Client: The target is a DUF982 domain-containing protein from Rhizobium, possibly just one domain of it: MGSVINVGFSLIWETPVVIHKGDFCTRAIDGPREALRYLQRDFGRRSGQLYWSAVYSCMMALRYRSAPELARKYFIIACGSARIDVD

My starting design is an antibody Fv: VH: QVQLVQSGAEVKKPGASVKVSCKASGYSFTNAFFHWVRQAPGQGLEWMGTIDANIGFKNYAQKFQGRVSMTRDTSTSTVYMELSSLRYEDTAVYYCARTDVSLSDDPDYISDAPLEYWGQGTLVTVSS VL: QSVLTQPASVSGSPGQSITISCTGTSSDVGDFDYVSWYQQHPGKAPKLMIYEDSKRASGVSSRFSGSKSGNTASLTISGLQAEDEADYYCFSFAYKKNGVFGGGTKLTVL

Structure prediction before any mutation:
């Protein structure tokens, strides 16, 4: 039984995605859970195929506890498509 | 150069199903979205849905929910669209189209990615 | 129901400029995403002309330009030529997850 009940749905990216507004760093997104929350609550453009693929990839990373860096790449691309400045 | 080659024309009866294939060549298959778009004779273009070839996520037009199924086979670089419970108004040319997806760290990448590459179209005729 | 409205037809003479509009309608379209434009000659598959509202696809003449203001995207063709006679469609993701083509505009070069 390799499953770890306590580690459930928390995954962390090697490098956070930092969201900027002008010269300000307004938010650091550390992994798929925070990314999914941002996509669903704070994202202005909640449409388009890349947006939905980003939501899906974050959900799958959390559900299967795998591929968090793929979800990161989709999240960055979704931010770019919405003209949100990220690092 | 990317090339999309679709299966040949089909004639079907009302109530049947049709499965159209679209084979991609000359490019990485999984770094792409594939779209299905149909056009009835003398009419405009109608988007049916999109499949993310990398992660298998499918986004169907509401009009076709329950009747359309989109799948991919990475081993043959082929996407499929199956439309069931065919009606006379489903007579159309069915196109596949491809959007390249760059999975990079570049924040300037834009998601309303163009339907840049198109197959030649597949005529599906629904007739008794 | 279409959420992107285009004029059914437009016409112009060789050398003129014309503009084709694509307007999102009411509450069926929140902020619609980036618009792309497609040219289709009779019997042929569509060809991408403009994406991301205003970027020209590879190999597309600089006579084609796109813009978007508010809920209206525009395709402008300058220096009209006979080969520009075709149907033109806009596309965007508009209502919920639906991708939507506009109804199409037949361009006649007189």
């Amino acid at each position: 039984m390799g499953s770890v009940i306590n580690v459930g749905f928390s995954l962390i990216w090697e490098t956070p995605v930092v969201i900027h507004k002008g010269d300000f760093c307004t938010r650091a997104i550390d992994g798929p859970r925070e990314a999914l929350r941002y996509l669903q609550r704070d994202f202005g453009r909640r449409s388009g195929q890349l947006y939905w693929s980003a939501v899906y990839s974050c959900m799958m990373a959390l559900r299967y506890r795998s591929a968090p860096e793929l979800a990161r790449k989709y999240f960055i691309i979704a931010c770019g498509s919405a003209r949100i400045d990220v690092d | 150069q990317v090339q999309l080659v679709q299966s040949g024309a089909e004639v079907k009866k009302p109530g049947a199903s049709v499965k159209v294939s679209c084979k991609a060549s000359g490019y990485s298959f999984t770094n792409a979205f594939f779209h299905w778009v149909r056009q009835a004779p003398g009419q405009g273009l109608e988007w049916m849905g999109t499949i993310d070839a990398n992660i298998g996520f499918k986004n169907y037009a509401q009009k076709f929910q329950g009747r359309v199924s989109m799948t991919r086979d990475t081993s043959t670089s082929t996407v499929y669209m199956e439309l069931s419970s065919l009606r006379y108004e489903d007579t159309a040319v069915y196109y596949c189209a491809r959007t390249d997806v760059s999975l990079s760290d570049d924040p300037d990448y834009i998601s309303d990615a163009p339907l840049e590459y198109w197959g030649q179209g597949t005529l599906v005729t629904v007739s008794s | 129901q279409s959420v992107l409205t285009q004029p059914a037809s437009v016409s112009g003479s060789p050398g003129q400029s014309i503009t084709i509009s694509c307007t999102g309608t009411s509450s069926d379209v929140g902020d619609f995403d980036y618009v792309s434009w497609y040219q289709q000659h009779p019997g042929k598959a569509p060809k991408l002309m403009i994406y991301e509202d205003s970027k020209r696809a590879s190999g597309v003449s600089s006579r084609f330009s796109g813009s978007k203001s508010g809920n209206t995207a525009s395709l402008t063709i300058s220096g009209l030529q006979a080969e520009d006679e075709a149907d033109y469609y806009c596309f965007s993701f508009a209502y919920k997850k639906n991708g939507v083509f506009g109804g199409g505009t037949k361009l006649t070069v007189l």

Where does it sit?

Consultant: On a mostly helical surface: target Q49 to S57 and L70 to S81, plus the loop residues R45, S47, G48 and R83. I number the heavy chain (HC) and light chain (LC) sequentially, without an antibody scheme. The HC covers target L50, Y56, Y74 and I77, the LC meets the two arginines, and both reach Q49 and W52. Every structure and binding effect here is computed, and however plausible, none is measured.

Client: What about HC S102D with LC D53P and K97N?

Consultant: Predicted affinity decreases, so the start remains the incumbent, our best so far. In it, HC S102 grazes target I77, LC D53 has no steady partner, and LC K97 lies against target W52. Shortening that lysine may cost contact, but the variant has no reliable pose to check.

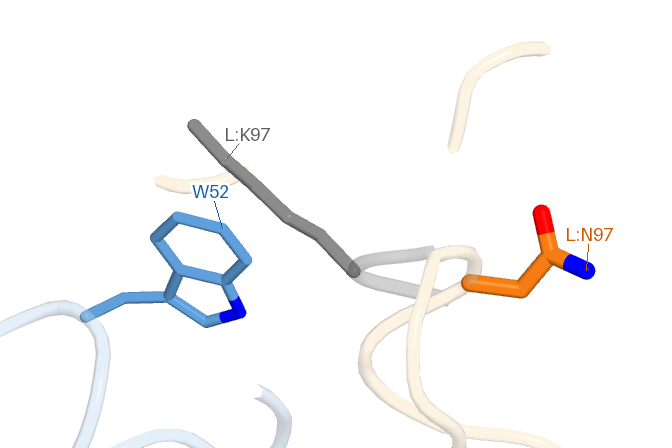
LC K97N near target W52, overlaid on the incumbent's pose, with the old side chain gray, the new one orange and the target blue. The close-ups each come from a single predicted structure, whose polar contacts are dashed; the text counts only contacts that most of the models share.

Client: And HC S111R with D112S?

Consultant: It underperforms badly in silico. These CDR-H3 residues lightly touch target L50 and G48, respectively, and the variant cannot be placed with confidence. Adding an arginine while removing an acid may suit a site bearing arginines poorly.

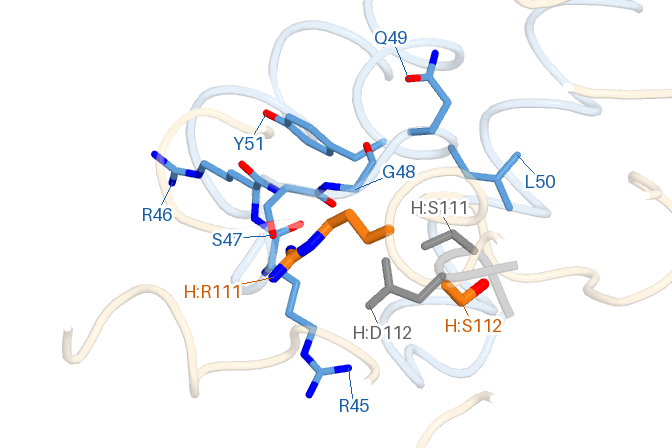
HC S111R and D112S overlaid near target R45, G48 and L50.

Client: How do HC L103I and LC K97E fare?

Consultant: The pair is predicted to be harmful. HC L103 rests on target Y74 and I77, where isoleucine's earlier branch might fit less well. The LC swap reverses a charge beside target W52. With the new pose uncertain, I cannot separate them.

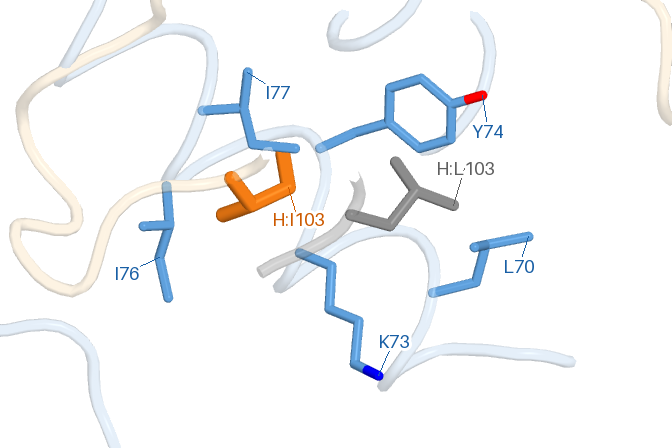
HC L103I overlaid near target K73, Y74 and I77.

Client: Suppose we make HC V101I and LC K96R.

Consultant: Predicted affinity increases, and this becomes the incumbent. The contacts do not explain it: HC 101 only brushes target L50 before and after, and neither residue at LC 96 has a lasting contact.

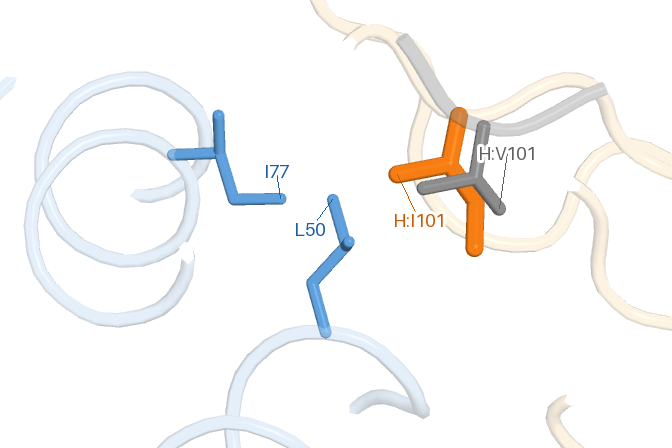
HC V101I near target L50 and I77.

Client: What happens with HC F33Y, HC I110L and LC K97E?

Consultant: They are computed to be strongly unfavorable, leaving no dependable pose. In the incumbent, HC F33 nestles against target Q49, L50 and S53, HC I110 against L50 and I77, and LC K97 against W52. Tyrosine's extra hydroxyl may crowd the first spot, though all three contacts change at once.

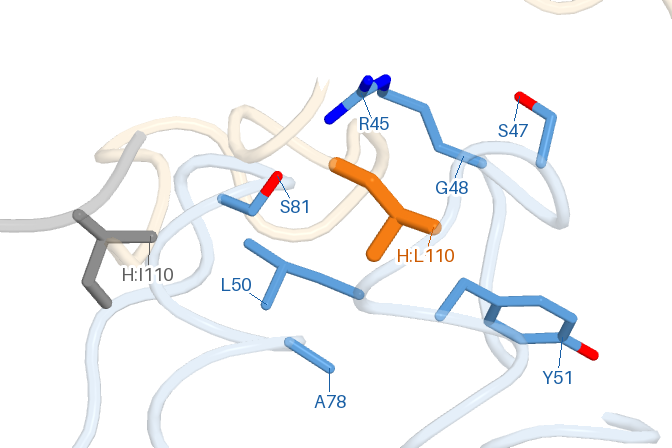
HC I110L overlaid near target L50, Y51 and S81.

Client: And HC F33Y with HC L103I and LC F93Y?

Consultant: Predicted affinity falls sharply, and the placement is unresolved. Besides altering HC F33, this reshapes the leucine on target Y74 and adds a hydroxyl to the LC ring over target G48. Both HC swaps recur from losing designs, but neither is isolated.

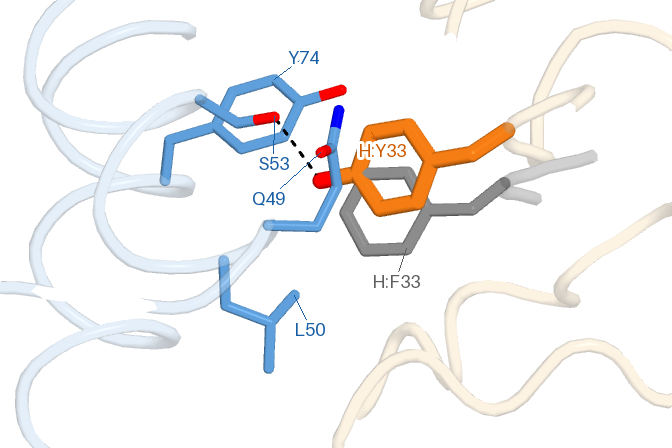
HC F33Y among target Q49, L50, S53 and Y74.

Client: What if HC F33Y comes with LC D31R?

Consultant: That is predicted to be very harmful, with no trustworthy pose. LC D31 has no steady target contact to lose, which points toward the ring on target Q49, L50 and S53. Still, the added positive charge could matter too.

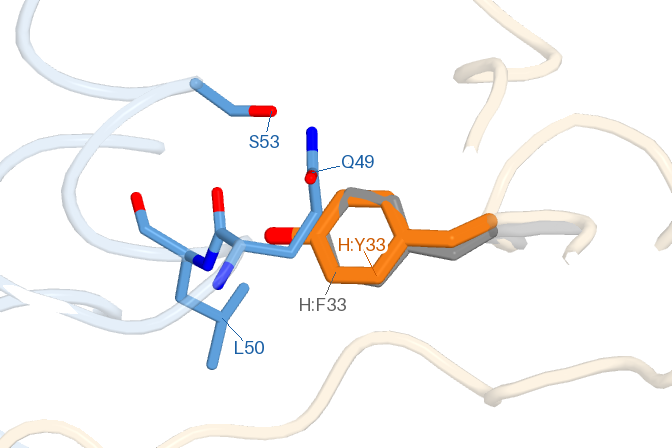
HC F33Y overlaid near target Q49, L50 and S53.

Client: How about HC P107Q, HC D112Y and LC D33Y?

Consultant: The design underperforms severely in silico and finds no convincing position. In the incumbent, HC P107 touches target I76, and HC D112 hydrogen-bonds to the backbone of target L50. LC D33 forms a salt bridge with target R45 and a hydrogen bond with S47. Tyrosines lack the charge and compact shape that probably support those bonds.

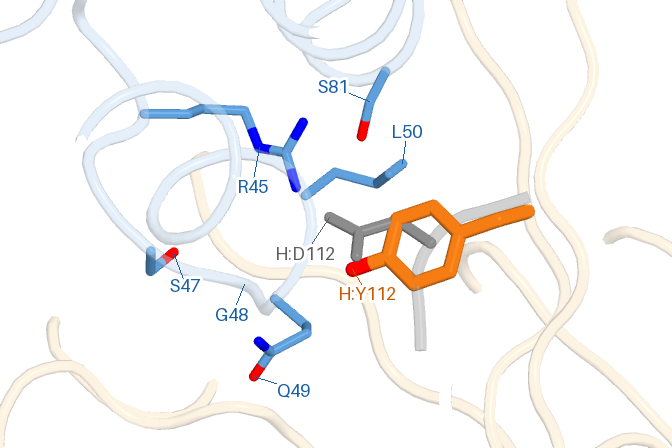
HC D112Y overlaid near target R45, G48 and L50.

Client: In CDR-H2, what do HC N54F, I55L and F57W do?

Consultant: Predicted affinity decreases greatly. HC N54 hydrogen-bonds to target Y74, which phenylalanine's ring cannot do. HC I55 fits against target S53, Y56 and Y74, and HC F57 against W52 and Y56. Extra bulk may disturb that arrangement, although the new pose is too uncertain to tell.

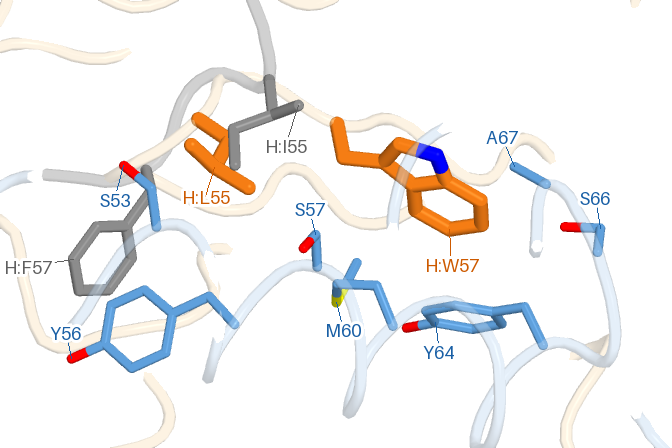
HC I55L and F57W near target S53, Y56 and S57.

Client: Take HC I55R with LC D33G and F93Y.

Consultant: The combination is computed to be highly unfavorable, without a credible pose. It puts a charge between target Y56 and Y74, removes the LC salt bridge to target R45, and alters the ring over target G48. Either charge change could plausibly be costly.

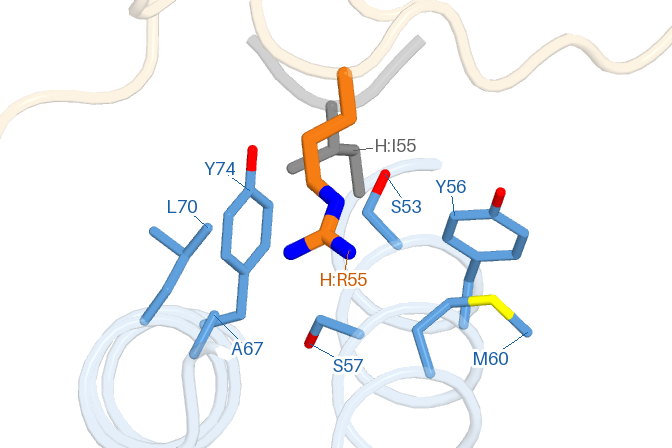
HC I55R overlaid near target S53, Y56 and Y74.

Client: What of HC I101N and LC Y95L?

Consultant: Predicted affinity drops steeply, and no firm pose emerges. HC I101 only skims target L50, and LC Y95 has no regular partner, so direct contacts explain little. Asparagine may be too polar there, or either swap may unsettle its loop.

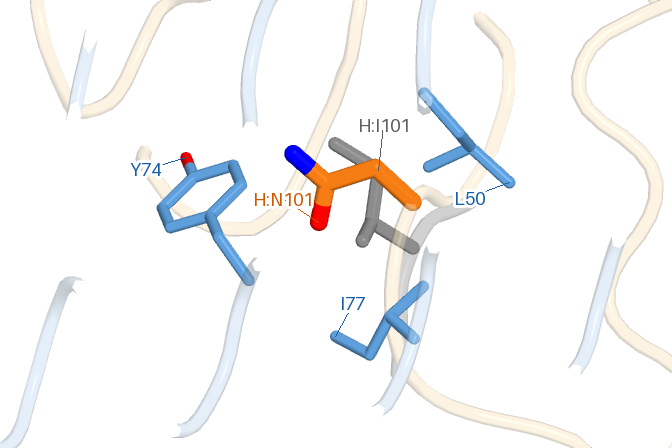
HC I101N near target L50, Y74 and I77.

Client: And HC A113D with LC F93Y?

Consultant: This outperforms the incumbent in silico and replaces it. HC A113 has no steady contact, whereas aspartate hydrogen-bonds to the backbone of target Q49. LC Y93 keeps its predecessor's contact with target G48, adds Q49 and W52, and hydrogen-bonds to Q49, as HC T50 now does too. That network may explain the gain, and it suggests LC F93Y is not what sinks the earlier designs containing it.

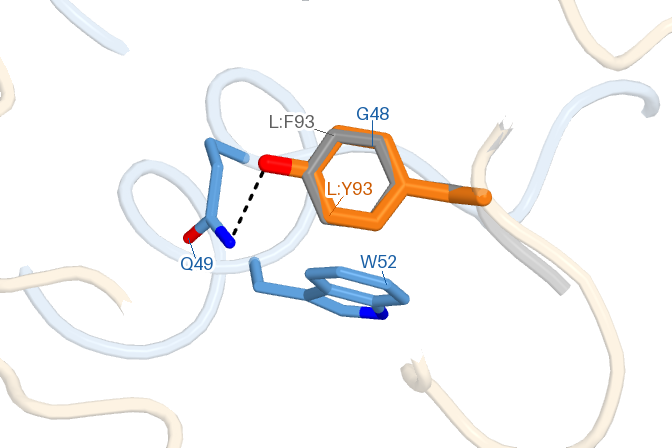
LC F93Y beside target G48, Q49 and W52.

Client: What do you make of HC S111R with LC Y34F and Y93K?

Consultant: They are predicted to be severely harmful, and the binder shifts to a different pose. LC Y34 loses its hydrogen bonds to target R83 and the S81 backbone, which need its hydroxyl. LC 93 leaves target G48, Q49 and W52 for Y64, with its new positive charge near target R63. HC 111 trades a faint contact with target L50 for a backbone hydrogen bond to R63. The two tyrosines may help fix the original orientation.

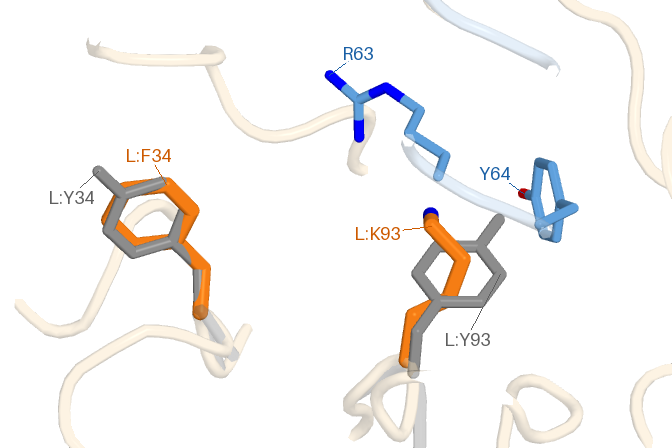
LC Y93K and Y34F near target R63 and Y64, with the old binder laid onto the new pose.

Client: How do HC F33V and I55L compare?

Consultant: They underperform by a wide margin in silico, with no settled pose. Valine probably cannot cover target Q49, L50 and S53 as the ring does, and leucine reshapes the contact with target Y56 and Y74. Both positions may need a close fit.

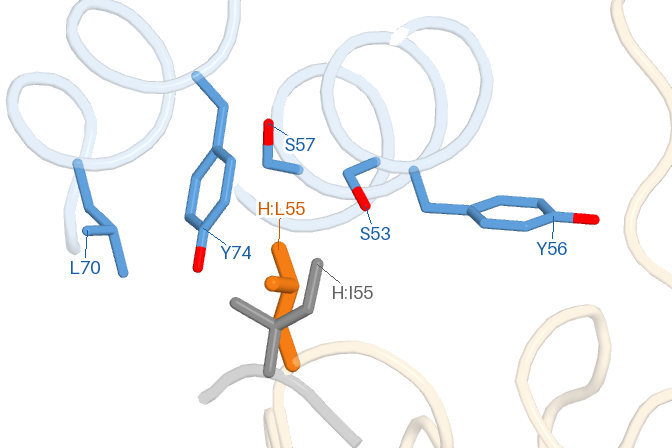
HC I55L near target S53, Y56 and Y74.

Client: What about HC D52Y and LC F32Y?

Consultant: A large decrease in affinity is predicted, and the pose is unreliable. HC D52 hydrogen-bonds to target S53 and Y74, and a bulky ring is unlikely to preserve that geometry. LC F32 has no persistent contact, making the HC swap the likelier cause.

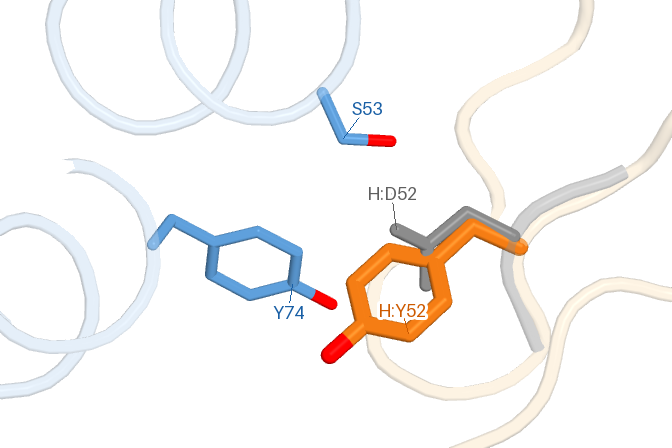
HC D52Y overlaid near target S53 and Y74.

Client: And HC I101F with I110L?

Consultant: The pair is computed to be favorable, giving a new incumbent. HC I101 lies against target Y74, while phenylalanine spans both L50 and Y74. HC 110 goes from grazing target L50 and I77 to resting on I77 and G80. HC L103 also gains target K73, though HC I55 loses S53. Fuller coverage of this hydrophobic patch is a reasonable explanation.

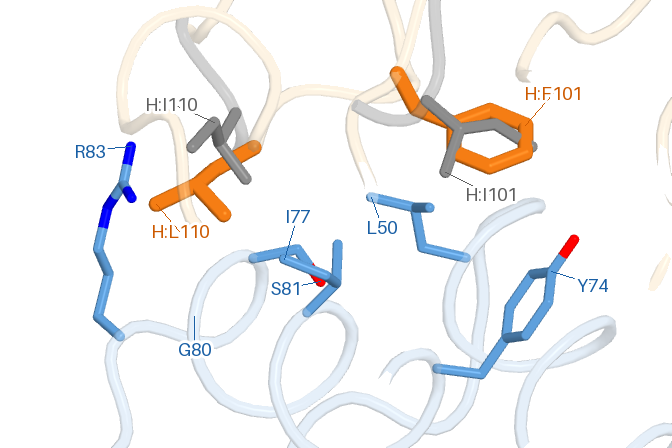
HC I101F and I110L near target L50, Y74, I77 and G80.

Client: How about HC Y109H, HC L110I and LC K97E?

Consultant: Predicted affinity increases, so these carry forward, though the contacts show no clear reason. HC 109 loses its slight touch on target L50. HC 110, isoleucine again, keeps target G80 but loses I77. LC E97 lies against target W52 just as lysine does, so its earlier losses may reflect the accompanying swaps.

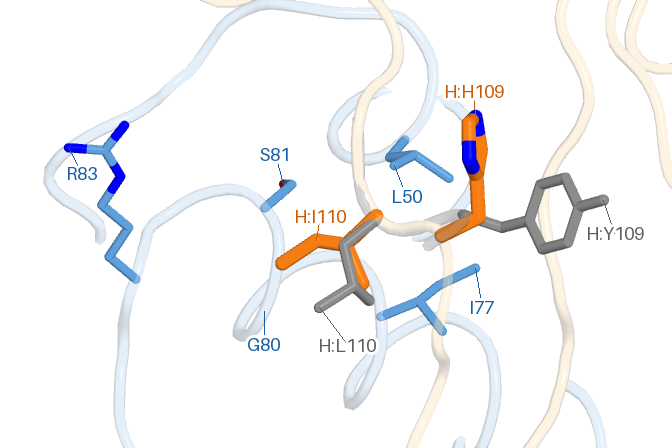
HC L110I and Y109H near target L50, I77 and G80.

Client: Which design is best overall?

Consultant: That one, which far outperforms the start in silico and has a confidently modelled interface. It carries HC V101F, Y109H and A113D, and LC F93Y, K96R and K97E: VH: QVQLVQSGAEVKKPGASVKVSCKASGYSFTNAFFHWVRQAPGQGLEWMGTIDANIGFKNYAQKFQGRVSMTRDTSTSTVYMELSSLRYEDTAVYYCARTDFSLSDDPDHISDDPLEYWGQGTLVTVSS VL: QSVLTQPASVSGSPGQSITISCTGTSSDVGDFDYVSWYQQHPGKAPKLMIYEDSKRASGVSSRFSGSKSGNTASLTISGLQAEDEADYYCFSYAYRENGVFGGGTKLTVL

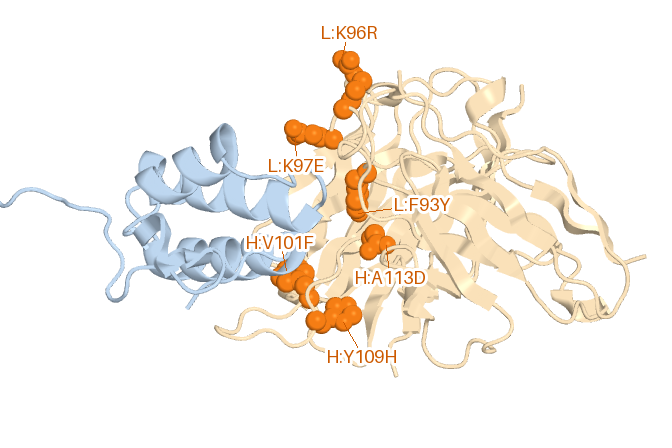
The final complex, with the target pale blue, the binder pale orange and side chains that differ from the start as orange spheres.

Client: So what does this target want?

Consultant: The predictions favor hydrophobic cover for its helices: phenylalanine at HC 33 over target Q49 and L50, another at HC 101 across L50, Y74 and I77, and HC L103 beside K73 and Y74. HC I55 and F57 together cover target W52, Y56 and Y74, with LC Y93 over G48, Q49 and W52.

They also favor well-placed polar groups. HC D52 and N54 hydrogen-bond to target Y74, and LC Y34 to R83 and the S81 backbone. In the final model, acids meet three target arginines: LC D33 and HC D112 at R45, HC D105 at R72, and LC E52 at R83.

They disfavor designs that replace HC F33 or I55, put bulky rings in place of the small hydrogen-bonding residues, make HC 101 polar, or bring arginine to HC 111. Every swap comes with others, so these single-position preferences remain inferences.